# Side-chain replacements in a nanobody against 5-carboxymethyl-2-hydroxymuconate isomerase

The target is 5-carboxymethyl-2-hydroxymuconate isomerase from Paracoccaceae.

Target sequence: MPHIVLEHGGLDQPLHPLMQALAEAVAAHPAVPRDAVKVRAHRVDYLLLSGEPSFAHVTLRLMDTRGADQHSELADAVMEVLRRDLPETCALCVETVAIPKASFRKR

Starting nanobody binder, numbered sequentially: QVQLQESGGGLVQAGGSLRLSCAASGSIGSIERMGWYRQAPGKQREFVAISSNVVHIYAGSVKGRFTISRDNAKNTVYLQMNSLEPEDTAVYYCNVEDDYGEYWGQGTQVTVSA

A model of the two together, with the target as the first chain:
Amino acid sequence: MPHIVLEHGGLDQPLHPLMQALAEAVAAHPAVPRDAVKVRAHRVDYLLLSGEPSFAHVTLRLMDTRGADQHSELADAVMEVLRRDLPETCALCVETVAIPKASFRKR
Amino acid sequence: QVQLQESGGGLVQAGGSLRLSCAASGSIGSIERMGWYRQAPGKQREFVAISSNVVHIYAGSVKGRFTISRDNAKNTVYLQMNSLEPEDTAVYYCNVEDDYGEYWGQGTQVTVSA
């Protein structure tokens, strides 16, 4: 159950197209079930960056049953979308976080 | 009925290059994904590269050496394989997914000699 958490600031563009592209990119991976991807975005009002006018940081949350190769492949897919759809001046980061499956609950 | 025509396999020395092609024809719908899988003798089939409408995804073992591309007008996907290693030796299978189903090619042999 991949969760995409987008933290962002300083961007002057609507983000729904980016959020859709991120979900589609993660869902394109063969190890990701269709319709399993959830996306949310959080705008950050106060930034201190090293000269960049904006940033986008994606935390991709994945069940701990996935290995390091899958984390890397999915992070690359997310970064490809970010580079394509955001300004070149935007600072970009992608990280992955393992969710302990044993303690995860959903409806 | 959908047909997949694969080409471009063969024998090459380590460090060499090959380009695979796969054209989808027949009653193909709206293509969502095209890609390549491979199966070496005695091993399970593994993902190599996928081209979706938004992104290209590569297996970690081929990233930086292989490049997937597609020509949507021809319903054709390509795999440029550079810096080939003996470990890349396998039967390579084209995989296409449209809005109705998933289709597989017959496979093309790629052999990389030391």

All structures and binding effects here are computed, not measured.

## Round 1: Arg33 to Lys, Asp99 to Thr

Binder Arg33, in CDR1, hydrogen-bonds to the backbone of target Ala27 and Ala28 but lies near the target's positive Arg34. Binder Asp99, in CDR3, makes no steady contact.

The binder with these replacements should bind more avidly than the starting design, and becomes the running best. Lys33 keeps the Ala28 bond without crowding Arg34, while Thr99 stays unengaged. Reduced repulsion is a plausible reason, though neither replacement is tested alone.

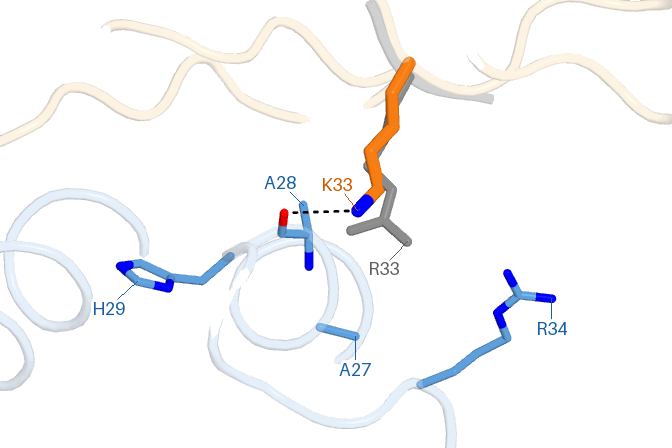
Arg33 to Lys near target Ala27, Ala28 and Arg34, with the old side chain gray, the new orange and target residues blue. Only one of the repeated predictions is pictured each time, with dashes for its possible hydrogen bonds; a bond that most other predictions lack is treated as absent in the text.

## Round 2: Val55 to Gly, Tyr58 to Trp

In CDR2, binder Val55 rests against target Ala25, Ala77 and Glu80, while binder Tyr58 grazes target Glu73.

For this variant, predicted affinity declines sharply. No reliable pose emerges. Glycine probably leaves a gap between the target's helices, though tryptophan's bulk may also matter.

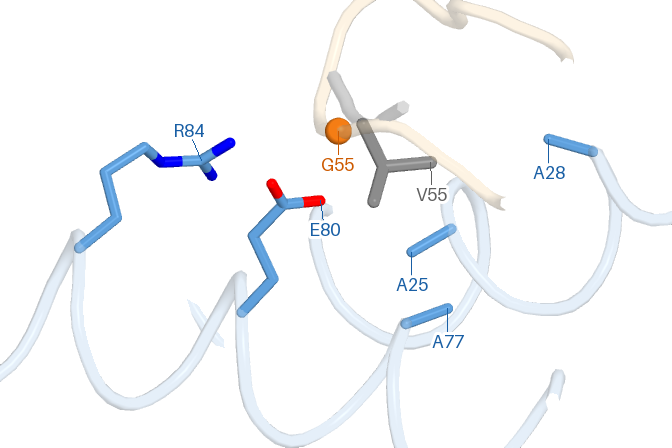
Val55 to Gly near target Ala25, Ala77 and Glu80.

## Round 3: Tyr58 to Asp, Ala59 to Lys

Both binder residues only brush target Glu73.

There is reason to expect that these replacements make binding much weaker. The binder cannot be placed confidently, but aspartate may be repelled by the target's acidic helix.

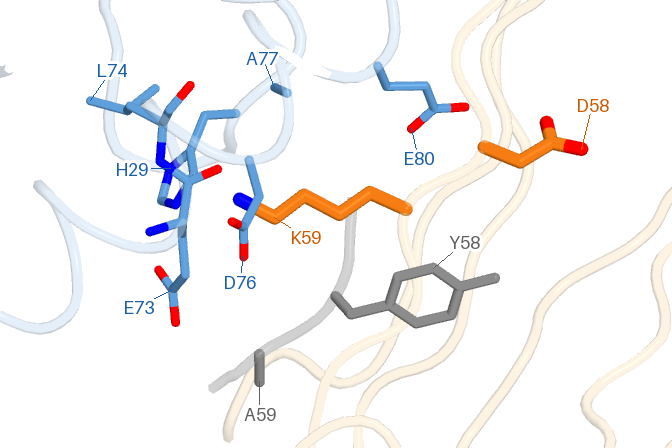
Tyr58 to Asp and Ala59 to Lys, overlaid on the earlier pose near target Glu73, Asp76 and Glu80.

## Round 4: Ile50 to Gln, Val55 to Ser

Binder Ile50 leans on target Pro30, and binder Val55 on target Ala25, Ala77 and Glu80.

With these replacements in place, the binder is predicted to fall far short of the running best. Its pose is uncertain. Polar side chains presumably shed water at a cost that alanine and proline cannot repay.

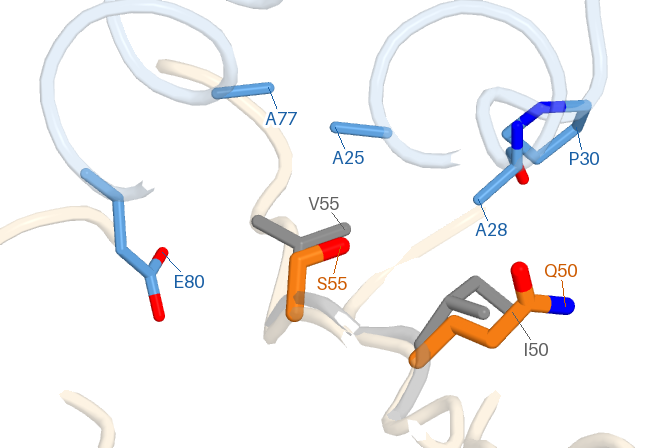
Ile50 to Gln and Val55 to Ser, overlaid on the earlier pose near target Ala25, Pro30 and Ala77.

## Round 5: Lys33 to Tyr, Val54 to Pro

Binder Lys33 hydrogen-bonds to target Ala28. Binder Val54 contacts target Glu24 and Ala25, and its backbone bonds to target Arg84.

Given these replacements, the binder is expected to bind far worse. No dependable pose results. Tyrosine may be too bulky, or proline may distort CDR2.

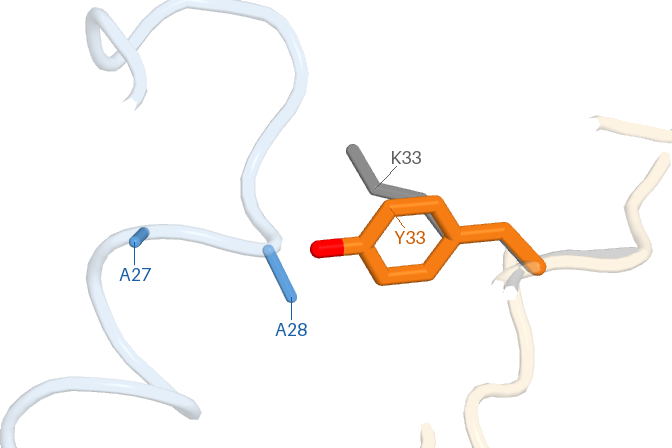
Lys33 to Tyr, overlaid on the earlier pose near target Ala27 and Ala28.

## Round 6: Val54 to Gln, Asp98 to Ser

Binder Val54 meets target Glu24, Ala25 and Arg84, whereas binder Asp98, in CDR3, has no regular partner.

This variant, set against the running best, is a stronger binder in the prediction, and both replacements carry forward. Gln54 only skims target Glu80 and Arg84, Ser98 remains unengaged, and binder Val55 loses target Ala77. Binder His56, however, gains packing and a hydrogen bond with target Glu80, so the benefit may be indirect.

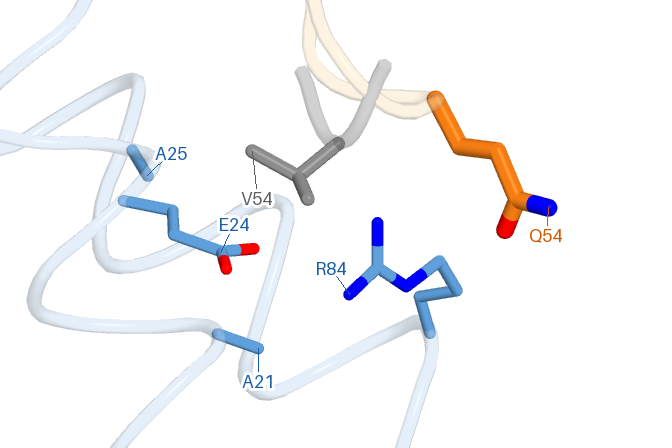
Val54 to Gln near target Ala21, Glu24, Ala25 and Arg84.

## Round 7: Ile50 to Glu, His56 to Asp

Binder Ile50 covers target Pro30, and binder His56 hydrogen-bonds to target Glu80.

The binder with these replacements should bind far less avidly than the running best. It finds no clear pose. Glu50 likely puts charge against a nonpolar ring, while Asp56 would face another acid.

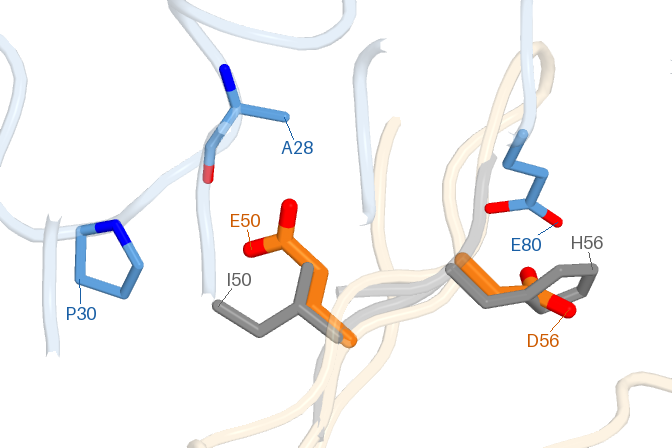
Ile50 to Glu and His56 to Asp, overlaid on the earlier pose near target Pro30 and Glu80.

## Round 8: His56 to Arg, Ile57 to Arg

Binder His56 engages target Glu80, and binder Ile57 sits against target Ala28 and His29.

Computed affinity drops steeply for this variant, and its pose is unresolved. Although arginine could pair with Glu80, a long, charged side chain probably suits the largely nonpolar site of position 57 poorly.

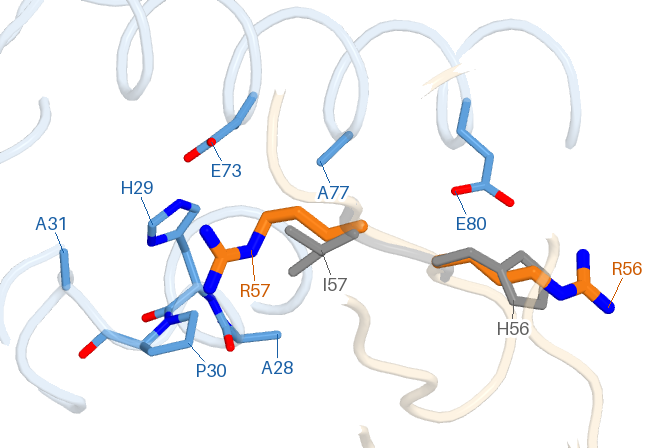
His56 to Arg and Ile57 to Arg, overlaid on the earlier pose near target Ala28, His29 and Glu80.

## Round 9: Ile57 to Val, Tyr58 to Met

Binder Ile57 contacts target Ala28 and His29, while binder Tyr58 just reaches target Glu73.

These replacements can be expected to weaken binding. Both new residues keep those contacts, but binder His56 lets go of target Glu80. That loss may outweigh gains elsewhere, including contacts from binder Gln54 to target Ala21 and Glu24.

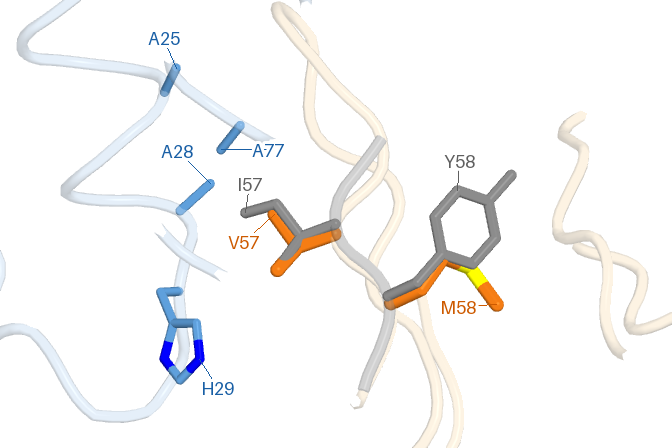
Ile57 to Val and Tyr58 to Met near target Ala28, His29 and Ala77.

## Round 10: Glu32 to Ile, Ala59 to Leu

In the running best, binder Glu32 and Ala59 make glancing contact with target Arg34 and Glu73, respectively.

With these replacements, the binder roughly matches the running best in predicted affinity, and neither is kept. Both contacts stay marginal, which may explain the tolerance, although binder Lys33 loses its packing against target Ala28.

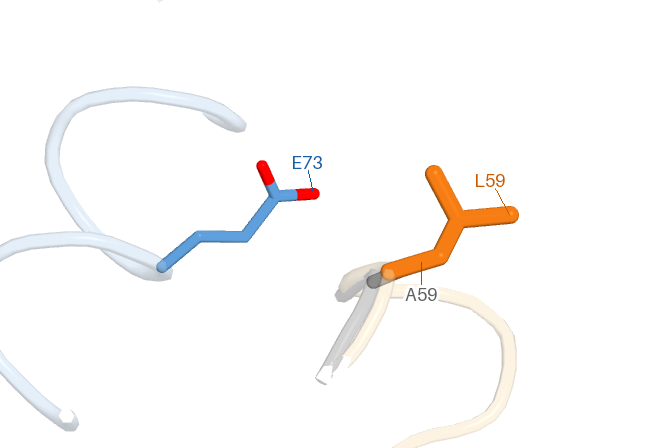
Ala59 to Leu near target Glu73.

## Round 11: Ile50 to Phe, Ile57 to Phe

Binder Ile50 lies on target Pro30, and binder Ile57 on target Ala28 and His29.

If given both rings, the binder is predicted to bind much worse. No trustworthy pose appears. Two larger side chains may overcrowd this short stretch of the target.

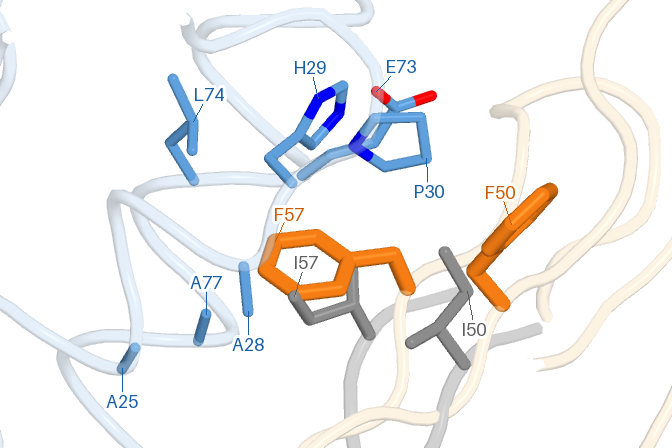
Ile50 to Phe and Ile57 to Phe near target Ala28, His29 and Pro30.

## Round 12: Val55 to Ala, His56 to Lys

Binder Val55 touches target Ala25, and binder His56 holds target Glu80.

This variant is modelled as a weaker binder than the running best. Ala55 still reaches Ala25, but Lys56 has no lasting contact, so opposite charge alone seems insufficient to hold Glu80. Binder Gln54 again gains contacts without offsetting the decline.

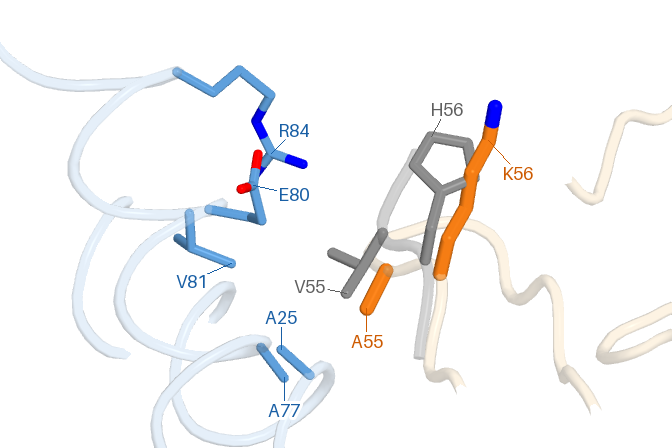
Val55 to Ala and His56 to Lys near target Ala25, Ala77 and Glu80.

## Round 13: Ser52 to Gly, Ile57 to Phe

Binder Ser52 grazes target Ala28, while binder Ile57 rests on target Ala28 and His29.

The binder with these replacements should bind more avidly, and becomes the running best. Gly52 still grazes Ala28, and Phe57 extends its reach to target Pro30, Glu73 and Ala77. Binder Gln54 gains target Ala21 and Glu24, binder Lys33 shifts its hydrogen bond to target Ala27, and the binder's framework Phe47 loses His29 and Glu73.

The ring plausibly fills its site more completely. Round 11's decline may therefore reflect Phe50, the paired rings, or a need for the room Gly52 provides.

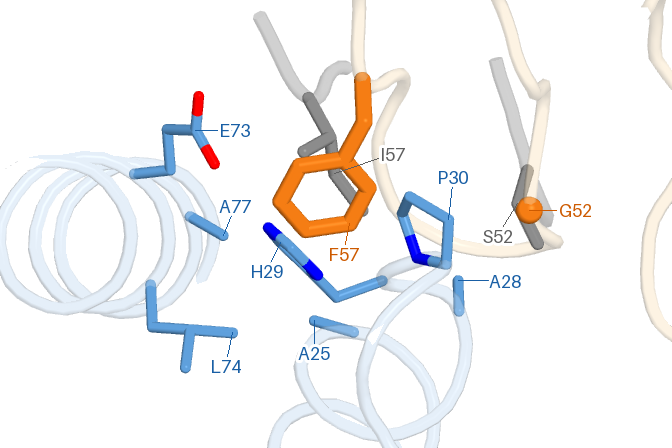
Ser52 to Gly and Ile57 to Phe near target Ala28, His29, Pro30, Glu73 and Ala77.

## Round 14: Glu32 to Leu, Asn53 to Asp

Binder Glu32 now forms a salt bridge with target Arg34, and binder Asn53 brushes target Glu24.

For this variant, predicted affinity falls greatly. Leu32 merely rests against Arg34, Asp53 brings negative charge close to Glu24, and binder Gln54 trades target Ala21 and Glu24 for packing against Arg84. Lost attraction and added repulsion probably combine.

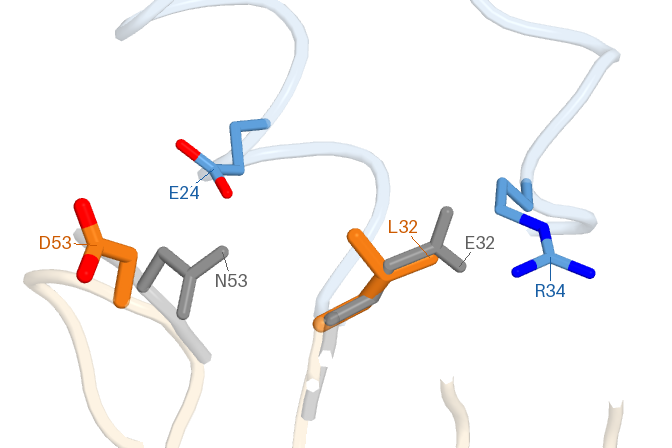
Glu32 to Leu and Asn53 to Asp near target Glu24 and Arg34.

## Round 15: Lys33 to Ser, Asn53 to Tyr

Binder Lys33 engages target Ala27 and Ala28, while binder Asn53 lightly contacts target Glu24.

There is reason to expect much weaker binding with these replacements. The pose is uncertain, but serine may be too short to reach the target's backbone, and tyrosine may crowd Glu24.

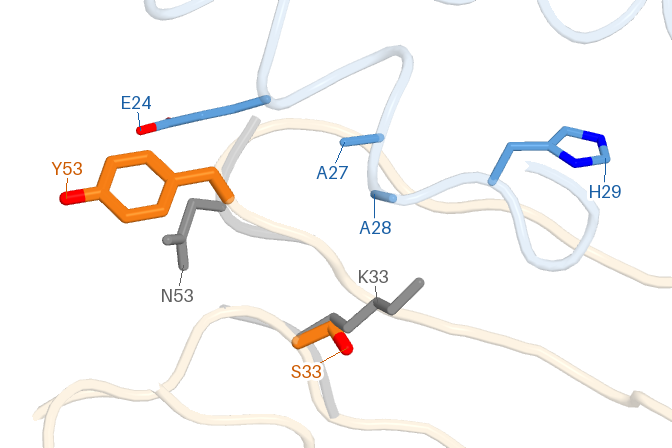
Lys33 to Ser and Asn53 to Tyr, overlaid on the earlier pose near target Glu24, Ala27 and Ala28.

## Round 16: Gly52 to Asn, Asn53 to Thr

Binder Gly52 and Asn53 skim target Ala28 and Glu24, respectively.

With these replacements, the binder is predicted to underperform the running best by a wide margin. No convincing pose emerges, and such light contacts explain little. Added bulk or branching may disturb the CDR2 turn.

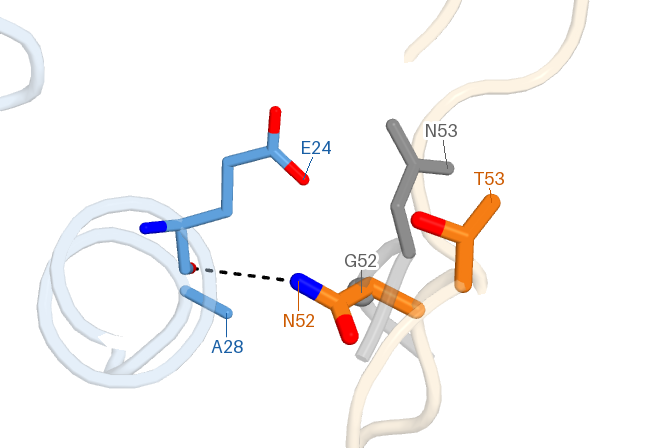
Gly52 to Asn and Asn53 to Thr near target Glu24 and Ala28.

## The final design

The overall best comes from round 13 and carries Arg33 to Lys, Ser52 to Gly, Val54 to Gln, Ile57 to Phe, Asp98 to Ser and Asp99 to Thr. It is predicted to bind far better than the starting design, with a confidently modelled interface.

Final sequence: QVQLQESGGGLVQAGGSLRLSCAASGSIGSIEKMGWYRQAPGKQREFVAISGNQVHFYAGSVKGRFTISRDNAKNTVYLQMNSLEPEDTAVYYCNVESTYGEYWGQGTQVTVSA

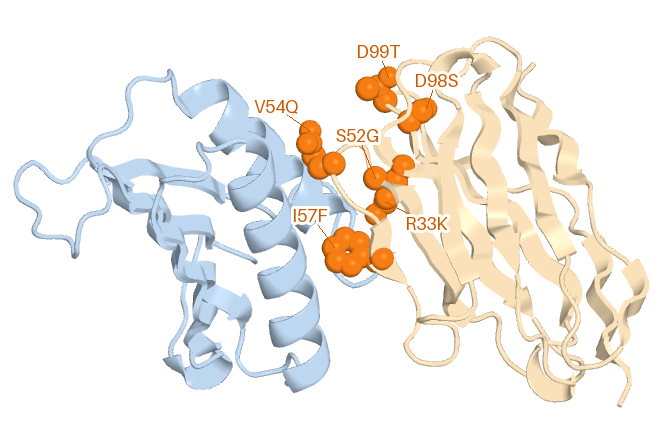
The final complex, with the target pale blue, the binder pale orange and changed side chains as orange spheres.

## What this target wants from a binder

The predictions favor a nonpolar center: binder Val55 against target Ala25 and Ala77, Phe57 spanning target Ala28 to Pro30 and the facing helix, and Phe47 on Pro30. Around it they favor polar side chains: binder Glu32 pairing with target Arg34, Lys33 reaching the backbone of target Ala27, and Gln54 hydrogen-bonding to target Glu24 and Arg84.

They also favor a small residue at binder position 52 and retaining Ile50, Asn53, His56 and Tyr58, although none is a main contact in the final model. Designs fare worse with a smaller residue at 55, polar or aromatic replacements at 50, arginine at 57, or acids at 53, 56 or 58, near the target's glutamates. Because every replacement comes paired with another, these individual preferences remain inferences.